# A helical minibinder for a Caulobacter phosphopantetheine-binding protein

The starting design is an 87-residue helical minibinder that the model cannot place with confidence anywhere on its target, a phosphopantetheine-binding protein from a species of Caulobacter.

Target sequence: MSAQAMVKQDGGQDSVRRVLALVDAMLARKQRPAAAPDGDLREAGLSSLDTVNLMLAVEGEFDLFLPQDEMTPENFRSAEAIARLVERVA

Starting design: MSEERRARLRRILELLLETFLAHFEEDSEEAREVRRAHGYGSREEFVAVMQAAVENAEDDEEAMARVIARLARFIRELDELAEERRQ

The two are predicted to dock like this:
């Protein structure tokens, strides 16, 4: 099997990994298991205030400002969704 | 330094306001409980008061910090009530 077939292409592997690191740090503080890349973050245990903190952490991690009209529950539903948003804005 | 701090406060304020508005658009039992606990007779009044507070803060650092604290408290209370209703 080719090595290229094993490479993850969604949102760039680095972006998803970096978002997951932020998410998992918050979940660990709440004694919750690590999130799946496509897992719903509310179901994983992030509160509304956690989500605001995550939005800020994402801006700091990627050195960007997210457009206000992109600050939606759908765009922050999962680490993969956040990574896709980051790549659109970058 | 103060301009950078104002920009950061403005961003935090925007994020908190959007989160607050999303909760009250749902008009959940938690949202109604928080609203009543703080003496507001209707959702529309509560939302309008908070939107006006954000607008009136403009770029005044002290005013922005006060509104940030108010919004963060309401959101934390909503989160706490939602957690209680889960178990």
């Amino acid at each position: 099997m080719s090595a290229q077939a094993m490479v993850k292409q969604d949102g760039g592997q680095d972006s998803v990994r970096r978002v997951l690191a932020l998410v998992d740090a918050m979940l660990a503080r709440k004694q919750r298991p690590a999130a799946a890349p496509d897992g719903d973050l509310r179901e994983a245990g992030l509160s509304s205030l956690d989500t605001v903190n995550l939005m800020l952490a994402v801006e700091g991690e990627f050195d960007l400002f997210l457009p206000q009209d992109e600050m939606t529950p759908e765009n922050f539903r999962s680490a993969e969704a956040i990574a896709r948003l980051v790549e659109r804005v970058a | 330094m103060s301009e950078e701090r104002r920009a950061r406060l403005r961003r935090i304020l925007e994020l908190l306001l959007e989160t607050f508005l999303a909760h009250f658009e749902e008009d959940s039992e938690e949202a109604r409980e928080v609203r009543r606990a703080h003496g507001y007779g209707s959702r529309e009044e509560f939302v309008a008061v908070m939107q006006a507070a954000v607008e009136n803060a403009e770029d005044d650092e002290e005013a922005m910090a006060r509104v940030i604290a108010r919004l963060a408290r309401f959101i934390r209370e909503l989160d706490e009530l939602a957690e209680e209703r889960r178990q």

All structures and binding changes here are computed rather than measured, and reflect how a prediction model rates each variant's interface. Every substitution is made in the binder, and each variant is built from and compared with the best design so far.

## Glu26Arg + Glu30Val

Glu26Arg + Glu30Val is expected to help, and becomes the best design so far. The binder now takes a defined position, with helices 1 and 4 against the target. Yet neither Arg26, in helix 1, nor Val30, in helix 2, makes a lasting contact there. Removing two negative charges may act indirectly, but the contacts do not explain the gain.

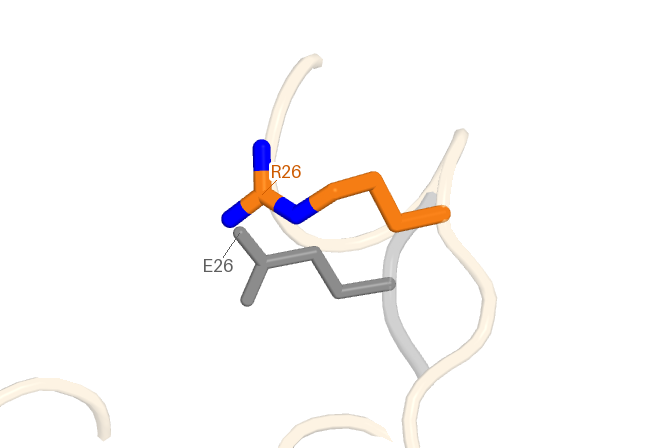
Glu26Arg, with no target residue near enough to draw; in the close-ups, old side chains are gray, new ones orange and target residues blue. These views use one predicted model apiece and draw its polar contacts as dashes; the text counts only contacts that most of the models share.

## Arg11Ser + Ile75Val

Arg11Ser + Ile75Val is predicted to be very damaging, and is dropped. Arg11, in helix 1, forms a salt bridge with the target's Glu59, lies against its Phe65 and hydrogen-bonds to the backbone of its Leu66. Ile75, in helix 4, rests on the target's Ser48 and Leu49. With both side chains shortened, the binder has no reliable placement. Serine lacks arginine's reach and charge, and valine offers less surface than isoleucine, so either change could be responsible.

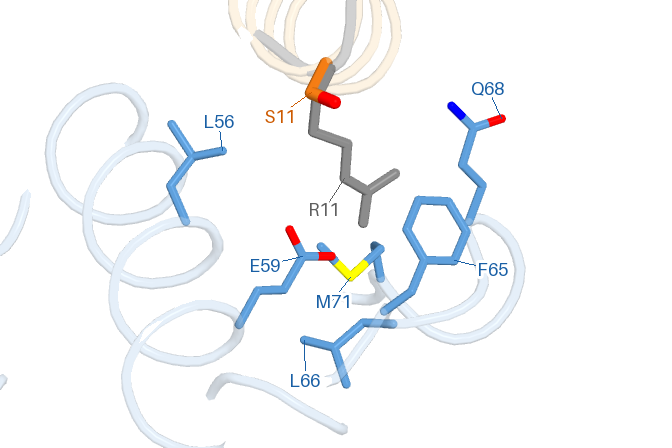
Arg11Ser laid onto the earlier design's pose, with target residues including Glu59, Phe65 and Leu66.

## Leu16Ala

Leu16Ala is expected to be a much weaker binder, and Leu16 stays. This helix 1 leucine packs against the target's Val52, and trimming it to a methyl group leaves the model unsure where the binder sits. The position probably needs nonpolar bulk, to cover the target's valine and perhaps also to support the binder's own fold.

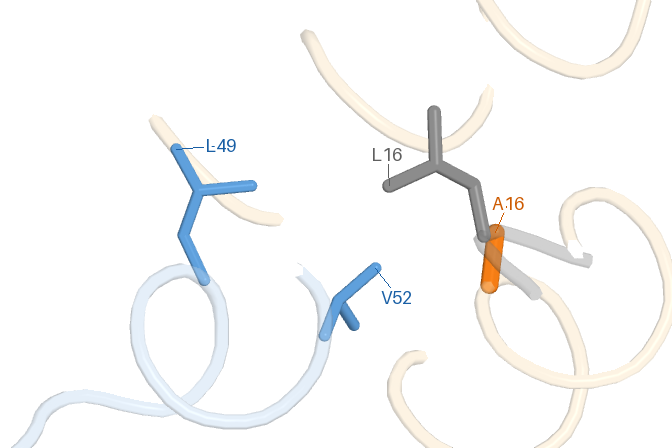
Leu16Ala beside the target's Leu49 and Val52.

## Glu14Ser + Glu18Ala + Arg76Pro

The combination Glu14Ser + Glu18Ala + Arg76Pro is expected to hurt badly, and is not kept. In helix 1, Glu14 hydrogen-bonds to and packs against the target's Gln68, which Glu18 only grazes. Arg76 brushes the target's Leu49 from helix 4. The variant has no dependable docking position. Proline within a helix is a natural suspect, since it breaks the backbone hydrogen bonding, but the loss of the glutamates may also matter.

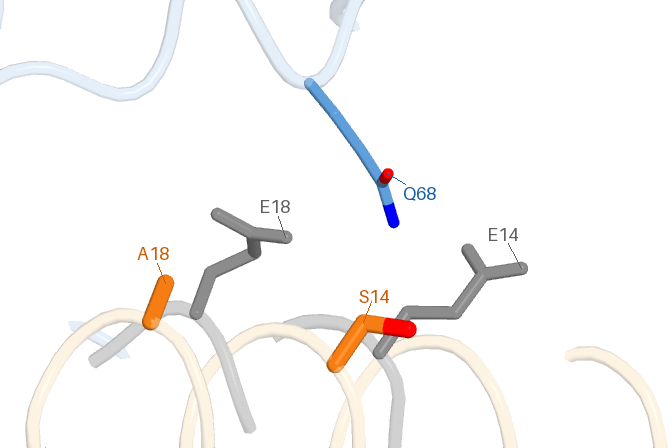
Glu14Ser and Glu18Ala laid onto the earlier design's pose, near the target's Gln68.

## Glu18Ile + Ala72Val + Ala82Glu

Glu18Ile + Ala72Val + Ala82Glu is predicted to be advantageous, and all three are carried forward. Ile18 packs against the target's Gln68, and in helix 4 Val72 settles onto the target's Leu49, both turning glancing contacts into fuller ones. Further along helix 4, Glu82 forms a salt bridge with the target's Arg42, where alanine had no steady partner.

There are possible costs: the binder's Glu14 stops packing on the target's Gln68, and the binder's Arg86 comes close to the like charge of the target's Arg42. Added nonpolar surface and a new charge pair plausibly outweigh these, though no single substitution can be credited.

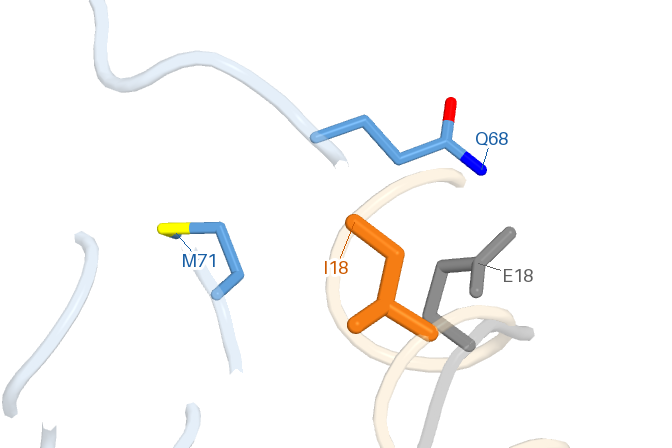
Glu18Ile with the target's Gln68 and Met71.

## Arg11His + Ile18Phe

Arg11His + Ile18Phe is expected to hurt, so neither is adopted. His11 still hydrogen-bonds to the target's Glu59 and packs against both it and Phe65, but gives up the salt bridge and the bond to the target's Leu66 backbone. Phe18, although larger than isoleucine, only skims the target's Gln68, perhaps because its rigid ring fits poorly. Both positions lose something, and this variant cannot show which loss counts.

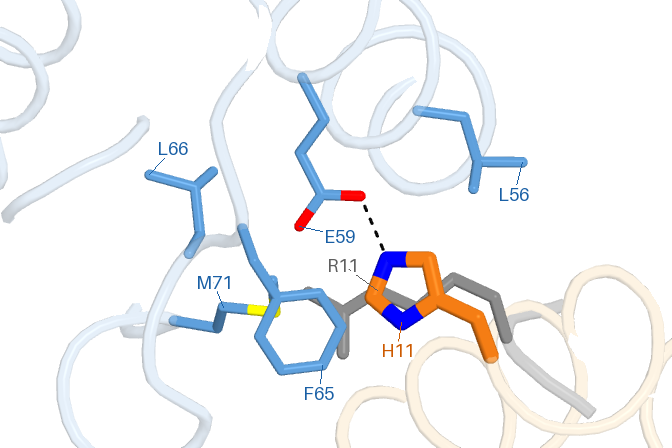
Arg11His with target residues including Glu59, Phe65 and Leu66.

## Arg11Leu

On its own, Arg11Leu is predicted to be severely harmful, and Arg11 is retained. The model no longer finds a convincing placement for the binder. Leucine could in principle pack against the target's Phe65, but it has no way to bond with the target's Glu59 or Leu66 backbone. Position 11 appears to need a polar group as well as packing surface.

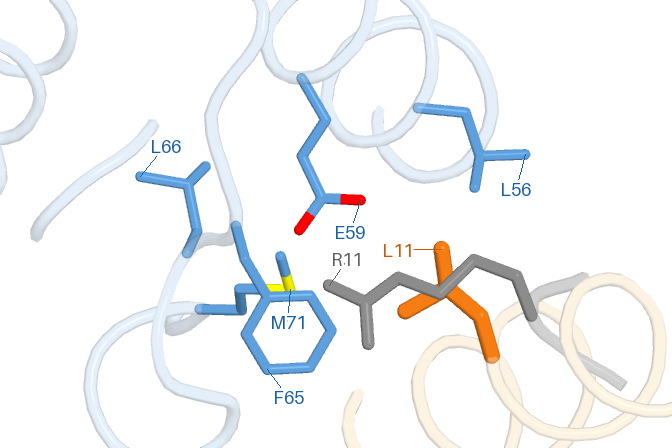
Arg11Leu among the target's Leu56, Glu59, Phe65, Leu66 and Met71.

## Asp79Leu

Asp79Leu is expected to be a weaker binder, and is set aside. Asp79, in helix 4, forms a salt bridge with the target's Arg42, packs against its Ser47 and Ser48, and hydrogen-bonds to its Ser48 side chain and the backbone of its Ser48 and Leu49. These last two residues begin a target helix, where exposed backbone NH groups typically suit a carboxylate.

Leu79 merely packs against the target's Leu49. Elsewhere, the binder's Arg11 and Leu15 gain packing, while its Thr19, Val72 and Ile75 lose some. A nonpolar contact seems a poor exchange for the aspartate's polar network.

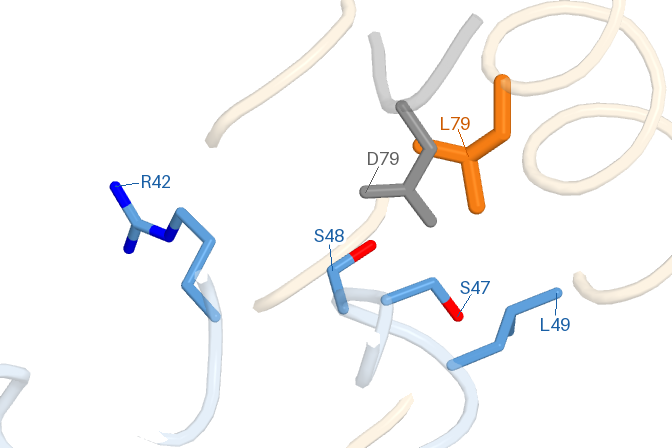
Asp79Leu with the target's Arg42, Ser47, Ser48 and Leu49.

## Ala22Gln

Ala22Gln is predicted to be helpful, and joins the best design so far. Alanine at this helix 1 position has no steady contact with the target. The longer glutamine hydrogen-bonds to the backbone of the target's Met71 and lies against its Pro73. The binder's His23 also comes to rest on the target's Ser48, and its Arg86 is no longer close to the target's Arg42. The gain probably comes from extending the interface with a side chain that can both pack and hydrogen-bond.

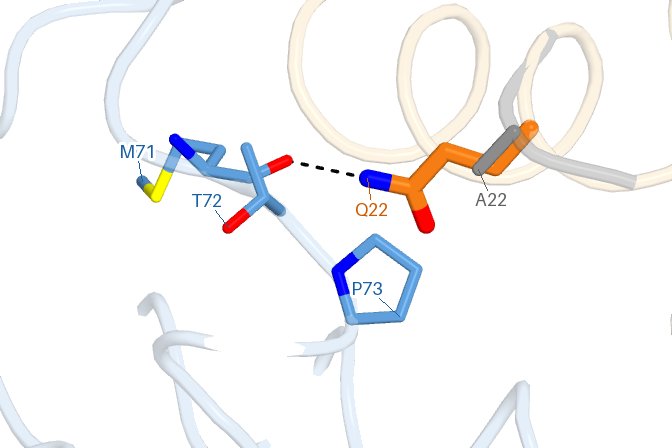
Ala22Gln with the target's Met71, Thr72 and Pro73.

## Thr19Val

Thr19Val is expected to be a stronger binder, and is kept. Threonine at this helix 1 position packs against the target's Val52, whereas valine also reaches its Ser48 and Met55. The two side chains have nearly the same shape, with a methyl group replacing a hydroxyl. That suggests the benefit lies in matching a largely nonpolar surface, where a hydroxyl is costly to bury.

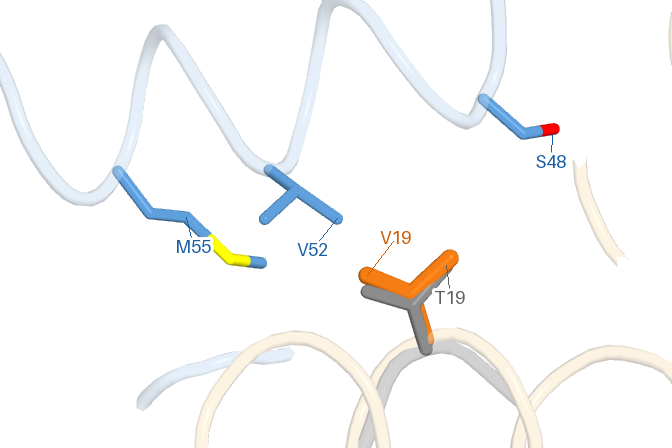
Thr19Val with the target's Ser48, Val52 and Met55.

## Asn56Arg

Asn56Arg is predicted to be tolerated, with essentially no change, so Asn56 remains. Neither side chain at this helix 3 position holds a contact with the target. The salt bridge between the binder's Glu82 and the target's Arg42, which has lapsed in the best design so far, reappears here without evident benefit.

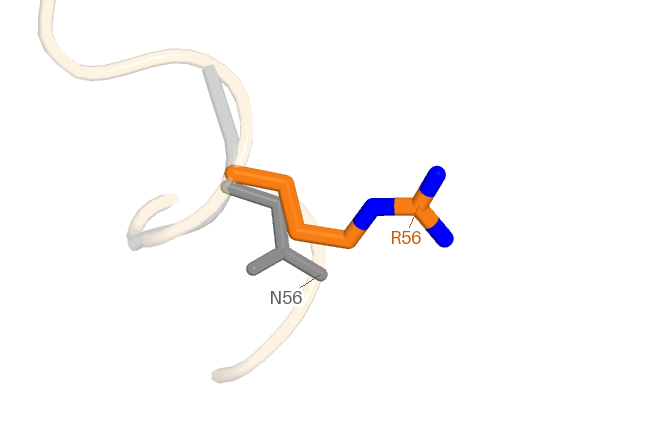
Asn56Arg, with no target residue close enough to be drawn.

## Arg26Tyr + Leu78Lys

Arg26Tyr + Leu78Lys is predicted to be harmful, and is discarded. Position 26 stays clear of the target with either side chain. Leu78, in helix 4, lightly touches the target's Ser48, and lysine loses even that. Nearby, the binder's Ile75 stops packing on the target's Ser48, and its Asp79 loses the hydrogen bond and packing it now makes with the target's Ser47. Helix 4 seems to sit less snugly, though either substitution could be the cause.

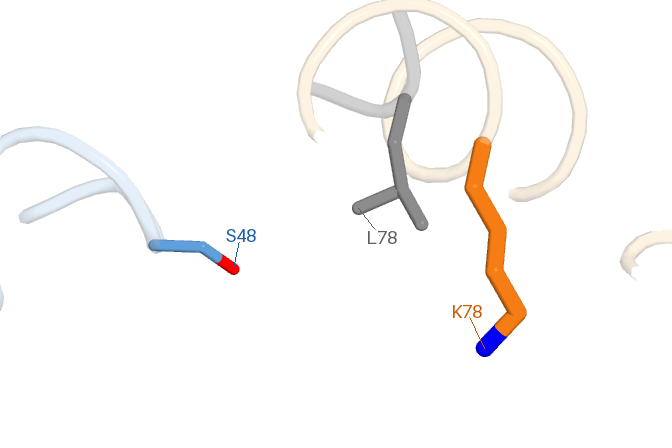
Leu78Lys near the target's Ser48.

## Leu15Phe + Ile18Leu + Arg26Val

Leu15Phe + Ile18Leu + Arg26Val is expected to be a far weaker binder, and none of the three is kept. Leu15, in helix 1, packs against the target's Met55, Leu56 and Met71; phenylalanine picks up the target's Val52 but loses its Leu56. Ile18 by now packs on the target's Gln68 and Met71, both of which leucine only brushes. Val26 makes no steady contact.

The binder's Val19 also loses the target's Met55, and its Gln22 loses the bond to the target's Met71 backbone. One plausible reading is that the bulky ring props helix 1 away from the surface, but the other substitutions may contribute.

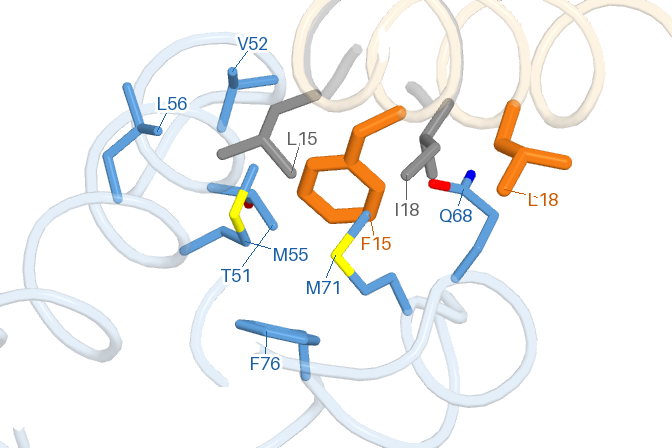
Leu15Phe and Ile18Leu with target residues including Val52, Met55, Leu56, Gln68 and Met71.

## Leu16Ile + Arg76Ile + Asp79His

Leu16Ile + Arg76Ile + Asp79His is predicted to be highly damaging, and is abandoned. Before the change, Leu16 packs on the target's Val52, Arg76 packs on its Leu49, and Asp79 hydrogen-bonds to its Ser47, Ser48 and Leu49. Afterwards, the binder's position is uncertain. Histidine is unlikely to reproduce the carboxylate's bonds, in keeping with Asp79Leu, and the isoleucines, which branch close to the backbone, may fit poorly too.

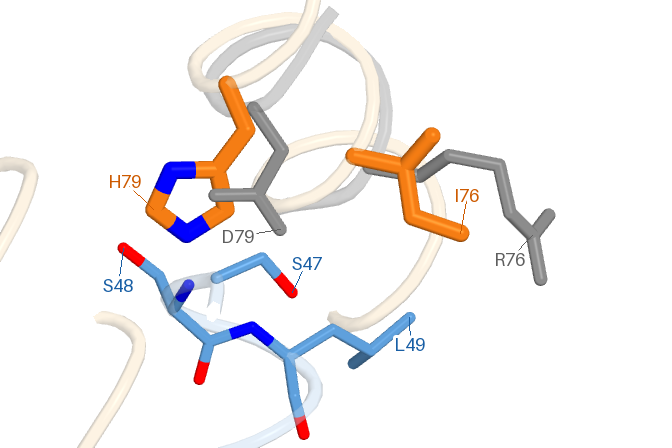
Asp79His and Arg76Ile laid onto the earlier design's pose, with the target's Ser47, Ser48 and Leu49.

## Arg11His + Leu16Ala

Arg11His + Leu16Ala is expected to hurt greatly, and the best design so far stands. His11 again trades the salt bridge to the target's Glu59 for a hydrogen bond and loses the target's Leu66 backbone. Ala16 scarcely reaches the target's Val52, and the binder's Ile18 slips off the target's Met71. Bonds gained by the binder's Glu14 and Glu82, to the target's Gln68 and Arg42 respectively, do not compensate. Since Leu16Ala alone is also predicted to be very harmful, it is the likelier cause.

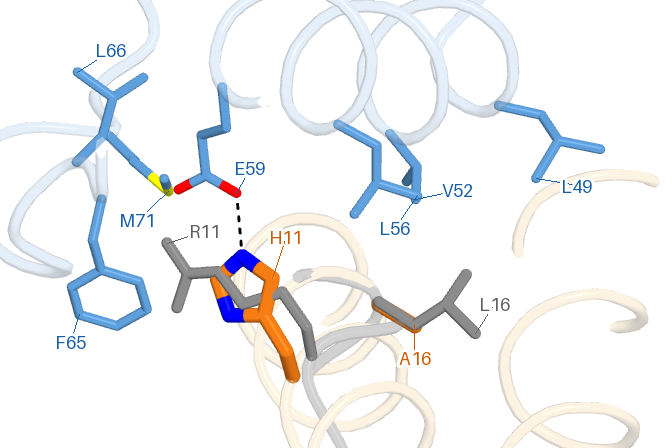
Arg11His and Leu16Ala with target residues including Val52, Glu59, Phe65 and Leu66.

## Arg11Ser + Ile12Leu + Gln22Met

Arg11Ser + Ile12Leu + Gln22Met is predicted to be strongly harmful, and is not pursued. No trustworthy placement remains. Serine cannot make arginine's salt bridge to the target's Glu59, and methionine cannot donate glutamine's hydrogen bond to the target's Met71 backbone. Leu12 reshapes a helix 1 side chain that packs against the target's Leu56. The result resembles that of the earlier variant containing Arg11Ser, but neither isolates it.

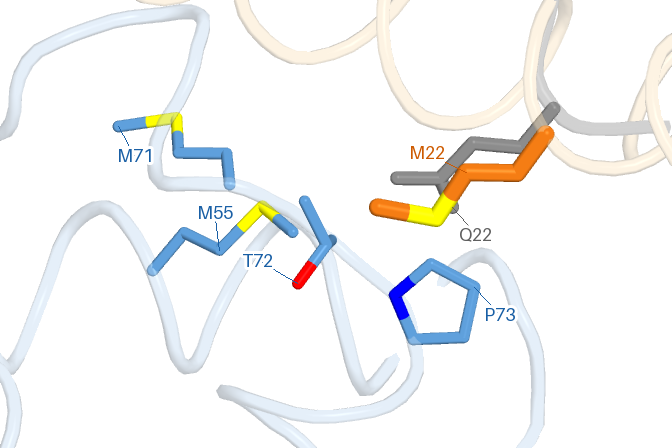
Gln22Met with the target's Met55, Met71, Thr72 and Pro73.

## Leu15Val + Gln51Arg

Leu15Val + Gln51Arg is expected to help, and becomes the best design so far. Though smaller than leucine, Val15 keeps the target's Met55, Leu56 and Met71 and adds its Val52. Position 51, in the binder's helix 3, has no lasting contact before or after, and the binder's Glu82 regains its salt bridge to the target's Arg42. A compact residue at position 15 may let helix 1 seat more closely, although an indirect effect of Arg51 cannot be excluded.

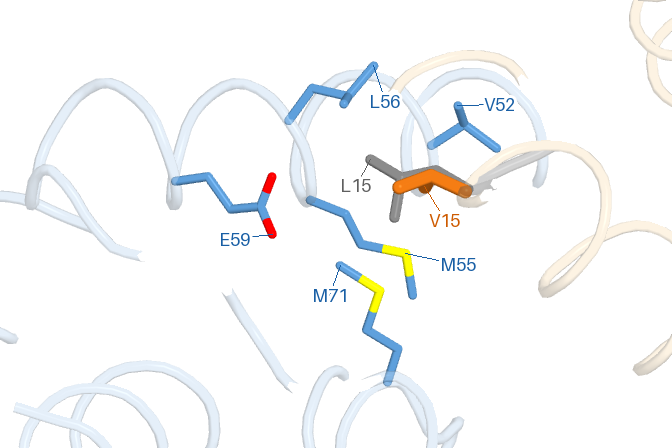
Leu15Val with the target's Val52, Met55, Leu56, Glu59 and Met71.

## Arg11His + Val47Ile

Arg11His + Val47Ile is predicted to be harmless but no improvement, so it is not carried forward. His11 hydrogen-bonds to the target's Glu59 and packs on it and Phe65, again without arginine's salt bridge or backbone bond. The binder's position 47, in helix 3, has no steady contact either way. The binder's Glu14 gains a hydrogen bond to the target's Gln68, while its Val15 loses the target's Val52.

Histidine thus appears an adequate stand-in for arginine in this setting. That hints that the partner substitutions account for much of the predicted harm in the earlier Arg11His variants.

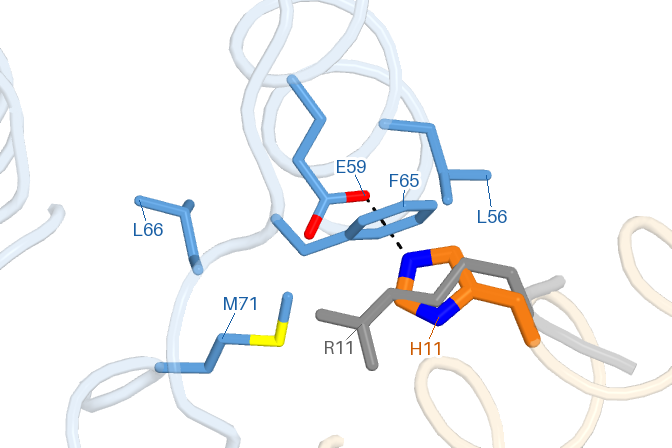
Arg11His with the target's Leu56, Glu59, Phe65, Leu66 and Met71.

## The final design

The best design overall carries Leu15Val + Glu18Ile + Thr19Val + Ala22Gln + Glu26Arg + Glu30Val + Gln51Arg + Ala72Val + Ala82Glu. It is expected to be a much stronger binder than the starting design, and its interface is modelled with confidence.

Final design: MSEERRARLRRILEVLLIVFLQHFERDSEVAREVRRAHGYGSREEFVAVMRAAVENAEDDEEAMARVIARLVRFIRELDELEEERRQ

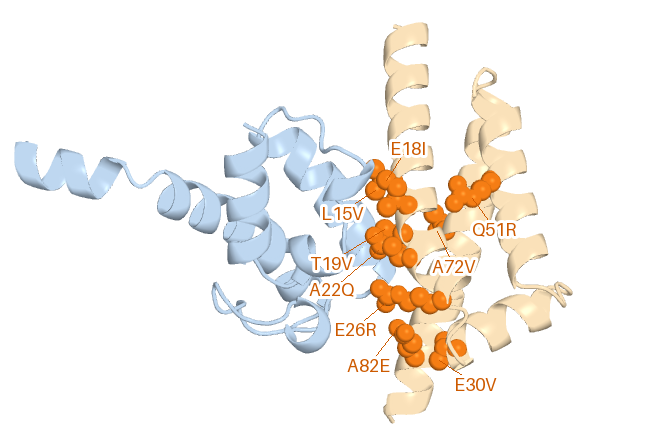
The whole final complex, with the target pale blue, the binder pale orange and side chains that differ from the start as orange spheres.

## What this target wants from a binder

The predictions favor a binder that lays aliphatic side chains over the target's Val52, Met55, Leu56 and Met71. Helix 1 supplies these through Ile12, Val15, Leu16, Ile18 and Val19, while Val72 and Ile75 of helix 4 cover the target's Leu49. Fit appears to matter more than size: position 16 favors leucine over alanine and position 19 valine over threonine, while the best design has compact, branched residues at 15 and 18.

Around this patch, the predictions favor well-matched polar groups. Position 11 suits arginine, or in one setting histidine, able to bond to the target's Glu59 while packing on its Phe65. Position 22 suits glutamine, which reaches the target's Met71 backbone. Position 79 suits aspartate, bonded at the target's Ser47, Ser48 and Leu49, with the binder's His23 also engaging that Ser48. The salt bridge from the binder's Glu82 to the target's Arg42 comes and goes, and seems secondary.

The clearest things to avoid, according to the predictions, are leucine at position 11 or 79 and alanine at 16. Serine at 11, phenylalanine at 15 or 18, proline at 76, lysine at 78 and histidine at 79 also appear only in variants predicted to bind more weakly, though always alongside other substitutions.